Stepwise mutation of a nanobody against a Marinicauda STAS/SEC14 domain-containing protein

Target, a STAS/SEC14 domain-containing protein from Marinicauda: MSGDIKIMYERATGLVVAKVAGRYEQSEAERQWSQIDLVCKANHTRFILFDARERDYDVDPSLAFAGFVRLAERAVGKTIATVHRDTHRDIGMAGMLAGESVWNEVRFFLDEEAARTWLCREARAGNSEPPAAAAYA

Starting nanobody, numbered sequentially rather than by an antibody scheme: EVQLVESGGGLVQTGGSLRLSCTASGSIEGFYGMGWYRQVPGTQYELVAGIIGERGIKYEDSVKGRFTISRDNAKNTLYLQMNSLKPEDTGMYYCAGIHSINFYLSWGQGTQVTVSS

Predicted complex (target, then binder):
């Protein structure tokens, strides 16, 4: 199994924050992204912070690229900041290319604070804050 | 295994121009997509310009009208013409490509672009 995921909606920022750990596995990753999409829909947001710094990507990113496209297809129309360790630069760059191929806006970061700053800026520039509190009130 | 080598970076004044080159050790006709990525100051990576599968040519919004991506298949080279440069364009620029067979990813070590006021 590809390991744990923690998904939360941050009402103060309007972000869905997903933190993944453990070994990367394609079918589990597809389920995890479907769960992220459901949380986005429930909270009327398209802004995702995806923190994969604890994920083990013991796979060749070139061989996994088609699978990354399938992940991106589960989150079409989203603005996504991914956070990876520097040793996974190849994964981060492959993820950006995969997301752009299906018209997502994806940026890869080595630092969570930078990722959050960018997402909050995008939310202000592109959209008013989503009415997130109504979905769970 | 196709190697990519970037060149053409350097120091330039605001409003200046640079042309980046990405020369491949083999044919670039087999790439599903190729593009220029940049790491801007800090830890952020973004696609600057790409020729990506059925999408065609994509530019990051802040470079549209100023940058032009192109390919020369005979020379196995991808280019990025960068005009009207701004300090915000400062960063490490990487050429990357995905092969259409097994989606093999290639990229180089990057070339630095620094735009001074």
């Amino acid at each position: 199994m590809s390991g744990d995921i923690k998904i939360m909606y941050e009402r103060a920022t309007g972000l869905v924050v997903a933190k993944v750990a453990g070994r990367y596995e394609q079918s589990e990753a597809e389920r995890q992204w479907s769960q992220i999409d459901l949380v986005c829909k429930a909270n009327h947001t398209r802004f995702i912070l995806f923190d994969a710094r604890e994920r083990d990507y013991d796979v060749d990113p070139s061989l996994a690229f088609a699978g990354f496209v399938r992940l991106a297809e589960r989150a079409v129309g989203k603005t996504i900041a991914t956070v990876h360790r520097d040793t996974h630069r190849d994964i981060g760059m492959a993820g950006m290319l995969a997301g752009e191929s299906v018209w997502n806006e994806v940026r890869f970061f080595l630092d969570e604070e930078a990722a959050r700053t960018w997402l909050c800026r995008e939310a202000r520039a592109g959209n008013s804050e989503p009415p997130a509190a109504a979905a769970y009130a | 295994e196709v190697q990519l080598v970037e060149s053409g970076g350097g120091l330039v004044q605001t409003g200046g121009s640079l042309r980046l080159s990405c020369t491949a050790s083999g044919s670039i006709e087999g790439f599903y997509g190729m593009g220029w990525y940049r790491q801007v100051p800090g830890t952020q990576y973004e696609l600057v310009a790409g020729i990506i599968g059925e999408r065609g040519i994509k530019y990051e919004d802040s470079v549209k009208g100023r940058f032009t991506i192109s390919r020369d298949n005979a020379k196995n080279t991808l280019y990025l013409q960068m005009n009207s440069l701004k300090p915000e364009d400062t960063g490490m620029y990487y050429c990357a490509g995905i092969h259409s067979i097994n989606f093999y990813l290639s990229w180089g070590q990057g070339t630095q672009v620094t735009v001074s006021s």

All structures and binding effects are computed, not measured, and may be mistaken.

Step 1 introduces p.Arg55Tyr in CDR2, with p.Ile98Leu and p.Tyr104Leu in CDR3. The reference, meaning the best design so far, is the starting nanobody, which has no reliable placement on the target. Predicted affinity after these mutations is reduced. The variant cannot be placed either, so no contact explains the loss.

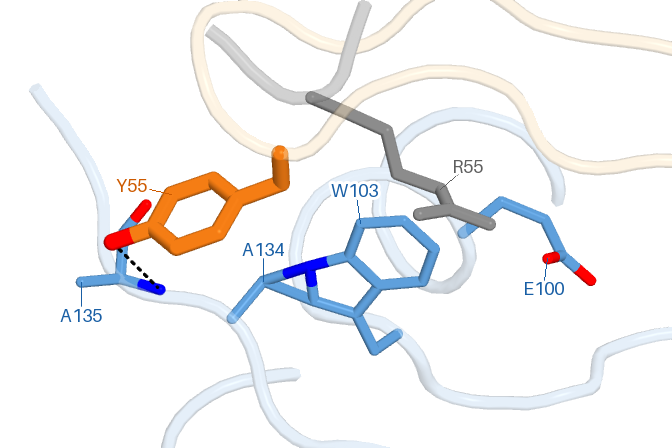
Binder p.Arg55Tyr near target Glu100 and Trp103, with the old side chain gray, the new one orange and target residues blue. The close-ups each come from a single predicted structure, whose polar contacts are dashed; a bond that most other predictions lack is treated as absent in the text.

Step 2 alters three consecutive CDR3 residues whose contacts are unknown. The binder carrying p.Phe103Tyr, p.Tyr104Gly and p.Leu105Asn is predicted to roughly match the reference. Its placement remains uncertain, and the reference stays.

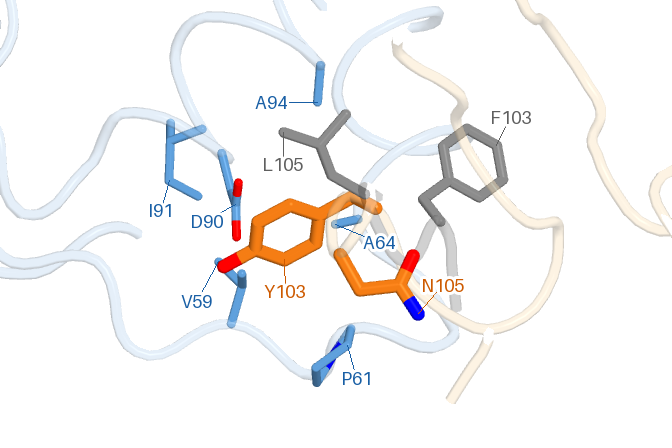
Binder p.Phe103Tyr and p.Leu105Asn near target Pro61, Asp90 and Ala94, with the old binder superposed on the new pose.

Step 3 combines p.Lys58Arg in CDR2 with p.Phe103Leu and p.Leu105Phe in CDR3, again without known prior contacts. Against the target, this variant is predicted to perform better, and it becomes the reference. A defined interface emerges. Arg58 forms a salt bridge with target Glu100 and hydrogen-bonds to its backbone. Leu103 makes a main-chain hydrogen bond with target Leu63 and rests against target Ala66. Phe105 bonds through its backbone to target Ser62 and lies against target Ser62, Met93 and Ala94. Nonpolar packing on these helices and charge pairing could both help, but their shares cannot be separated.

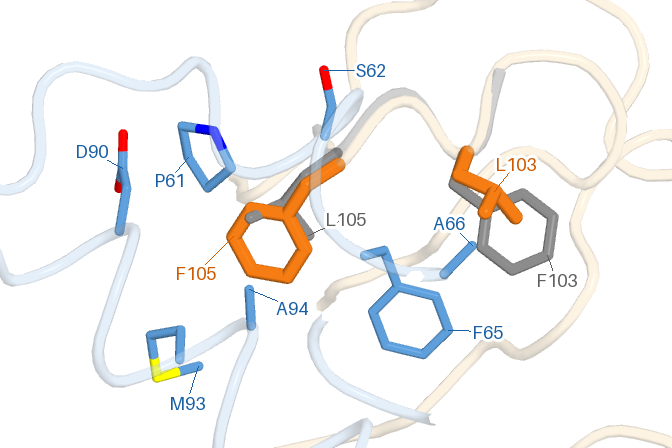
Binder p.Leu105Phe and p.Phe103Leu near target Ser62, Ala66, Met93 and Ala94.

Step 4 evaluates p.Arg55Gly, p.Arg58Lys and p.Leu103Asn. Both arginines bond to target Glu100, Arg55 also lies against target Trp103, and Leu103 meets target Leu63 and Ala66. The result is a looser predicted binder than the reference, with no dependable placement. Removing the side chain at 55 and making 103 polar may both cost packing.

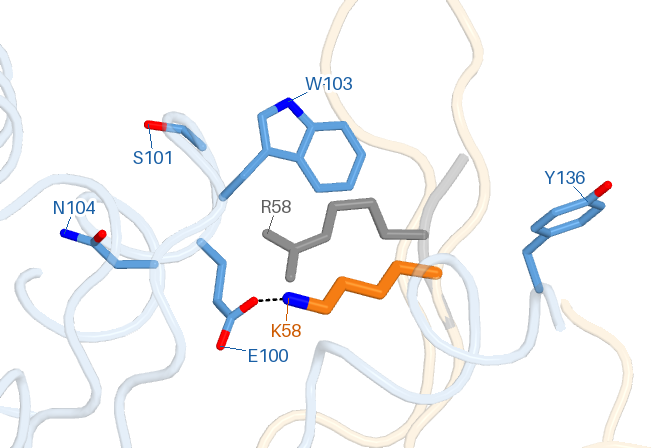
Binder p.Arg58Lys near target Glu100, Trp103 and Asn104.

Step 5 applies p.Ile57Ser to a CDR2 residue with no lasting target contact. Predicted binding worsens, and the placement becomes uncertain. Direct contacts do not explain this; isoleucine, which favors extended strands, may support the shape of CDR2.

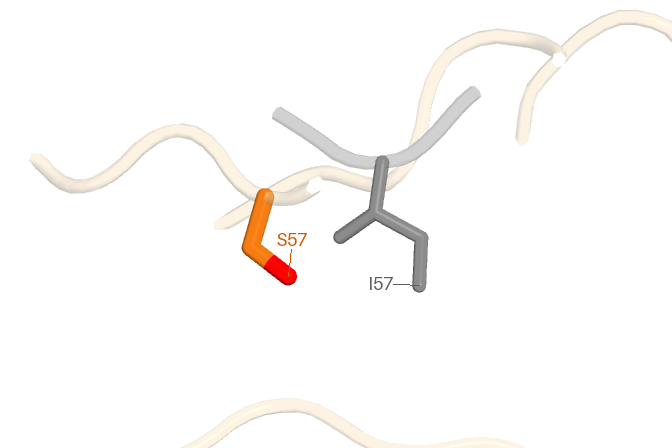
Binder p.Ile57Ser, with no target residue close enough to draw.

Step 6 makes p.Tyr104His and p.Phe105Glu. Both original residues touch target Ser62, and Phe105 also covers target Met93 and Ala94. The predicted outcome is a loss of affinity. No new contacts can be trusted, but glutamate plausibly suits this largely nonpolar patch poorly, and the histidine may also contribute.

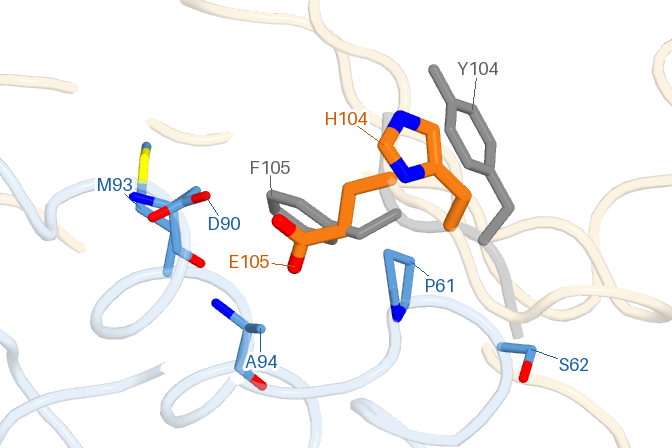
Binder p.Phe105Glu and p.Tyr104His near target Ser62, Asp90 and Met93.

Step 7 introduces p.Arg55Trp, p.Arg58Gln and p.Leu103Tyr, replacing both partners of target Glu100 and the leucine against target Ala66. Predicted affinity is greatly reduced, and no reliable arrangement is found. Losing two positive charges beside a glutamate, while adding two bulky rings, is a possible cause.

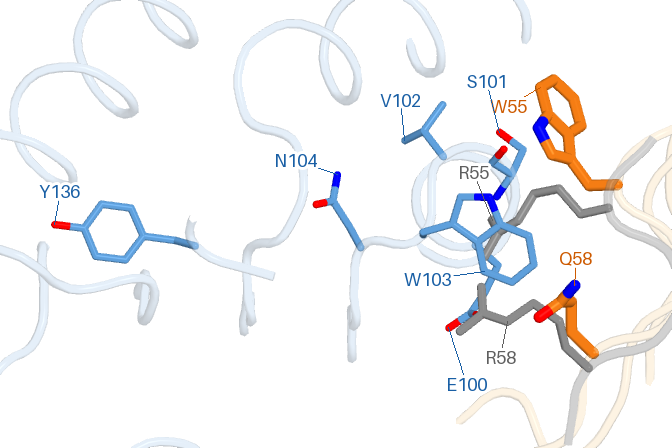
Binder p.Arg55Trp and p.Arg58Gln near target Glu100 and Trp103.

Step 8 tests p.Arg58Lys alone, where arginine engages both the side chain and backbone of target Glu100. This binder approximately matches the reference in predicted binding and is not kept. Lysine retains the salt bridge, while the backbone bond disappears, as does the contact of binder Thr43 with target Asp111. Either positive residue appears adequate, which points to the other mutations for the loss in step 4.

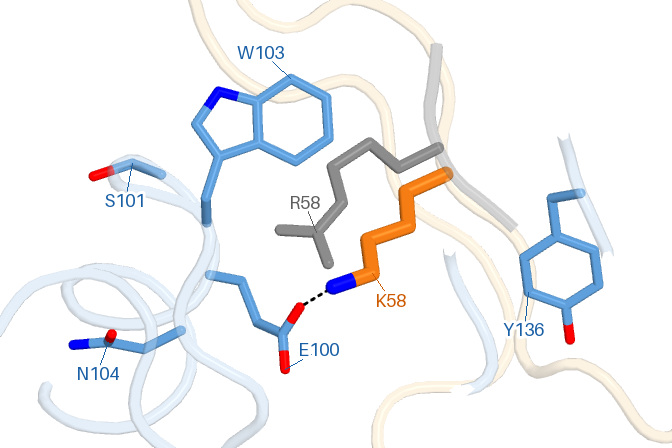
Binder p.Arg58Lys near target Glu100, Ser101 and Asn104.

Step 9 combines p.Arg55Gly, p.Arg58Lys and p.Asn102Leu. The arginines engage target Glu100, whereas Asn102 in CDR3 only grazes target Ser62. The variant is predicted to perform worse than the reference and has no settled placement. Since lysine alone is tolerated, the glycine shared with step 4 is a likely cause, though Leu102 cannot be excluded.

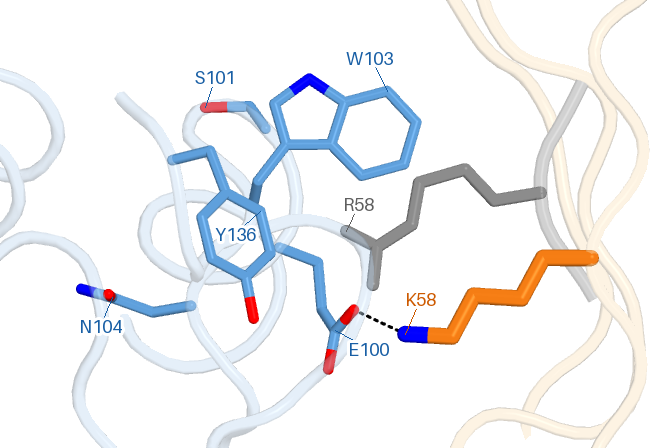
Binder p.Arg58Lys near target Glu100, Trp103 and Tyr136.

Step 10 evaluates p.Tyr59Met and p.Tyr104Asn. Tyr59 in CDR2 has no persistent contact, and Tyr104 rests on target Ser62. The resulting binder is predicted to be about as tight as the reference, which stays. Met59 also lacks a steady partner, and Asn104 still meets target Ser62, although binder Phe105 loses its bond to that serine. A ring at 104 seems dispensable.

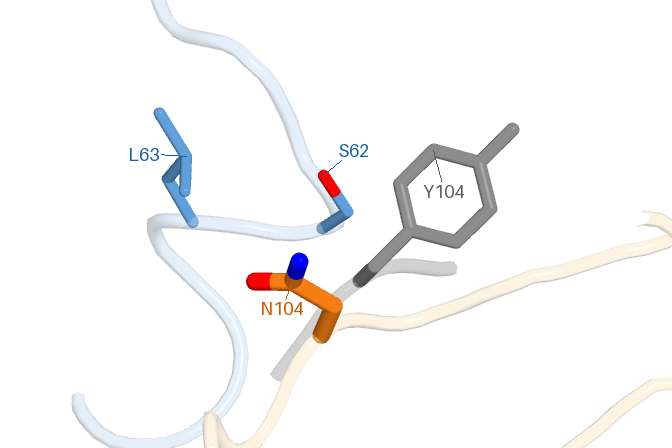
Binder p.Tyr104Asn near target Ser62 and Leu63.

Step 11 alters CDR2 with p.Ile52Gln, p.Arg55Tyr and p.Arg58Tyr. Ile52 lies against target Leu97 and Ser101, and the arginines bond to target Glu100. Predicted binding worsens, leaving the interface undefined. Tyrosine cannot form the salt bridge, and polar glutamine may be a poorer neighbor for the target leucine.

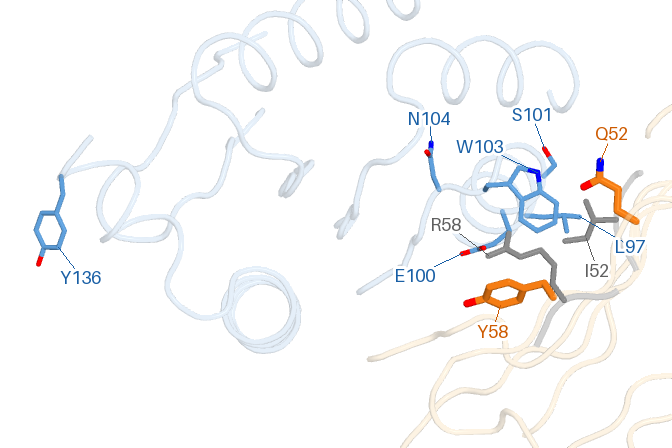
Binder p.Arg58Tyr and p.Ile52Gln near target Leu97, Glu100 and Ser101.

Step 12 makes p.Tyr104Leu, replacing the ring against target Ser62. The predicted outcome is essentially no change in affinity, and the reference stays. Leucine keeps that contact, and binder Trp107 gains a hydrogen bond to target Asp90. Packing against a small serine apparently demands no particular side chain.

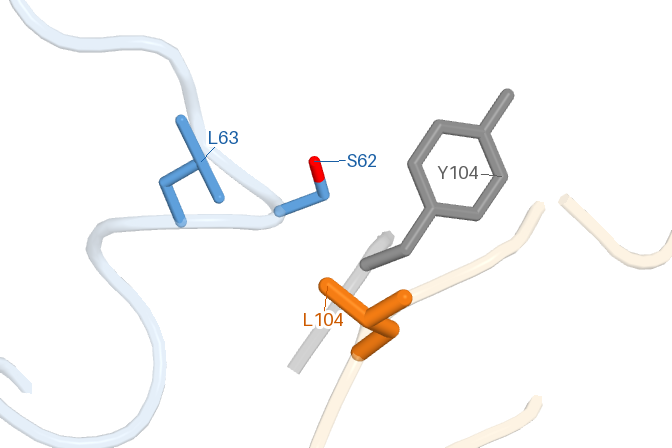
Binder p.Tyr104Leu near target Ser62 and Leu63.

Step 13 introduces p.Ala96Tyr and p.Ile98Thr in CDR3. Ala96 has no stable contact, while Ile98 touches target Phe65 and Leu97. Predicted affinity is about unchanged, and neither mutation is kept. Tyr96 reaches target Leu97, and Thr98 retains only target Phe65. Binder Ile101 and Leu103 gain packing, but binder Tyr37, Ile52 and Phe105 lose contacts, so the changes may cancel.

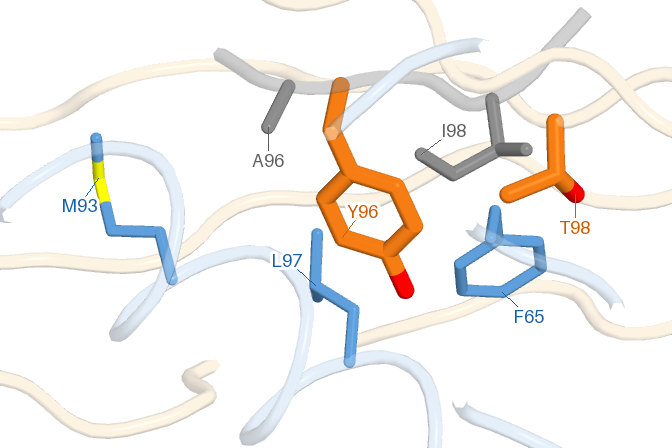
Binder p.Ile98Thr and p.Ala96Tyr near target Phe65, Met93 and Leu97.

Step 14 shortens the same isoleucine against target Phe65 and Leu97. The binder carrying p.Ile98Val is predicted to outperform the reference and replaces it. Valine touches the same residues, so the contacts do not explain the gain. A smaller side chain that remains branched and nonpolar may fit with less crowding.

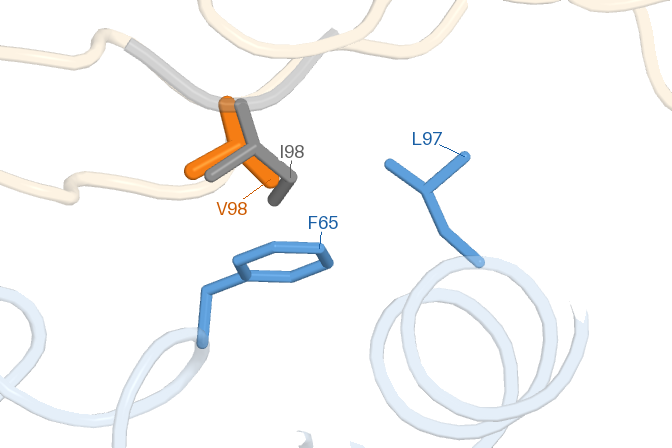
Binder p.Ile98Val near target Phe65 and Leu97.

Step 15 combines p.Gly33Gln and p.Arg58Lys. Gly33 in CDR1 has no consistent partner, and Arg58 pairs with target Glu100. Against the target, the variant is predicted to perform far better, and it becomes the reference. Gln33 hydrogen-bonds to the backbone of target Leu97, while Lys58 merely brushes target Asn104. In the binder framework, Tyr37 gains packing and a hydrogen bond with target Glu100, and Gln44 bonds to target Arg107. Binder Val98 loses contact with target Leu97. Because lysine alone is neutral in step 8, the glutamine probably drives the gain, its amide reaching where glycine cannot, though the mutations may cooperate.

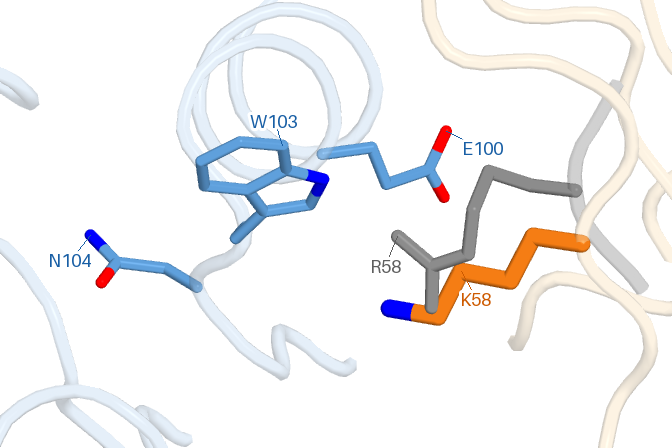
Binder p.Arg58Lys near target Glu100, Trp103 and Asn104.

Step 16 evaluates p.Tyr32Arg and p.Ile52Val. Tyr32 in CDR1 skims target Phe65, and Ile52 now only skims target Glu100 and Ser101. The result is predicted to bind about as tightly as the reference, which stays. Arg32 finds no steady partner and Val52 keeps the faint contacts, suggesting that both positions are peripheral.

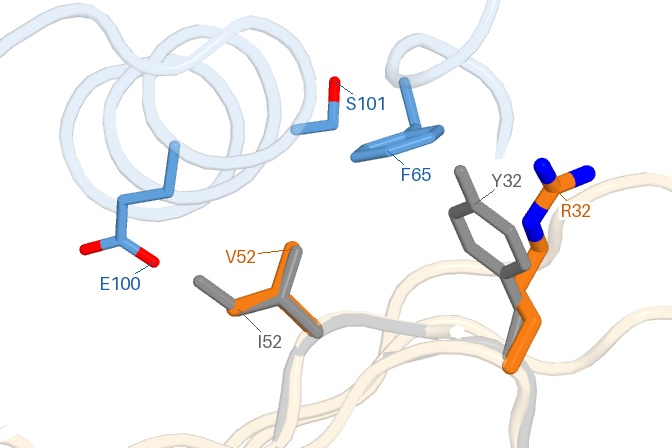
Binder p.Ile52Val and p.Tyr32Arg near target Phe65, Glu100 and Ser101.

Step 17 applies p.Tyr32Asp, p.Arg55Asp and p.Leu103Phe. Tyr32 grazes target Phe65, Arg55 bonds to the backbone of target Ser101 and lies against target Trp103, and Leu103 covers target Phe65 and Ala66. Predicted binding worsens sharply. Neither aspartate holds a contact, and Phe103 only brushes target Ser62, Leu63 and Phe65. Binder Gln44 and Tyr104 lose hydrogen bonds, although binder Phe105 reaches target Pro61. Charge reversal near target Glu100 and an ill-fitting ring at 103 may both contribute.

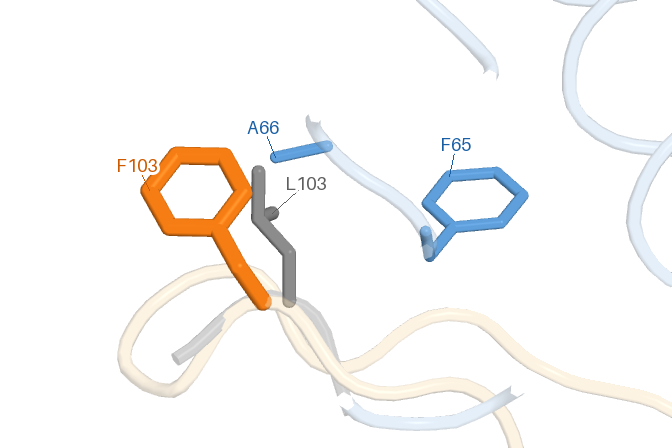
Binder p.Leu103Phe near target Phe65 and Ala66.

Step 18 makes p.Ile52Leu, p.Ala96Arg and p.Leu103Ile. Ile52 lightly touches target Glu100 and Ser101, Ala96 now sits against target Leu97, and Leu103 covers target Phe65 and Ala66. The predicted outcome is a large loss of affinity. Arg96 lies against target Met93 and bonds to its backbone, while Leu52 and Ile103 make only glancing contacts. Despite some new packing elsewhere, binder Gln33, Gln44 and Tyr104 lose hydrogen bonds. The long arginine may shift the interface, and isoleucine's different branching may fit poorly at 103.

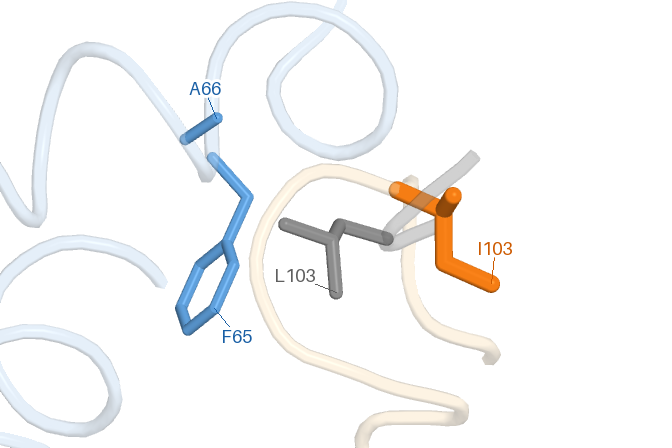
Binder p.Leu103Ile near target Phe65 and Ala66.

The best design is that of step 15, predicted to bind far better than the start. It carries p.Gly33Gln, p.Ile98Val, p.Phe103Leu and p.Leu105Phe, with position 58 restored to lysine.

Final sequence: EVQLVESGGGLVQTGGSLRLSCTASGSIEGFYQMGWYRQVPGTQYELVAGIIGERGIKYEDSVKGRFTISRDNAKNTLYLQMNSLKPEDTGMYYCAGVHSINLYFSWGQGTQVTVSS

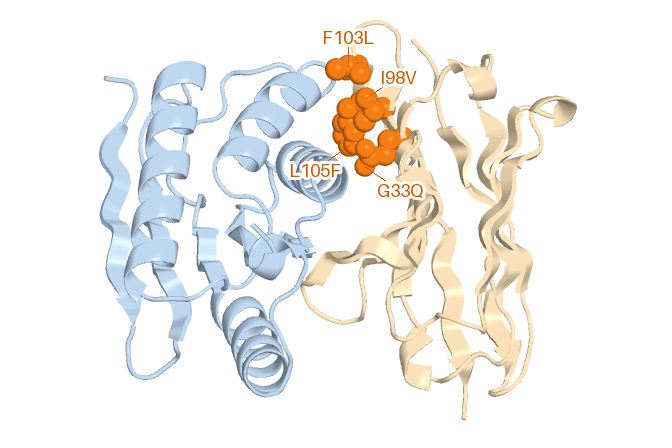
The whole final complex, with the target pale blue, the binder pale orange and side chains that differ from the start as orange spheres.

The predictions favor a nonpolar CDR3 surface against target Phe65, Ala66, Met93, Ala94 and Leu97, made of binder Ala96, Val98, Leu103 and Phe105. They also favor a hydrogen-bonding glutamine at binder position 33, arginine at 55 against target Trp103, and isoleucine at 57. The unmutated framework carries much of the remaining interface: binder Tyr37, Tyr45 and Trp107 pack around target Met93, binder Thr43 and Tyr45 make main-chain bonds with target Leu110 and Phe108, and binder Gln44, Glu46 and Glu60 engage target Arg107. Binder position 58 accepts lysine or arginine, and 104 tolerates several side chains in the backgrounds tested. The predictions disfavor serine at 57 and, on the weaker evidence of combined mutations, loss of Arg55, neutral residues at 58, arginine at 96, glutamate at 105 and replacement of Leu103.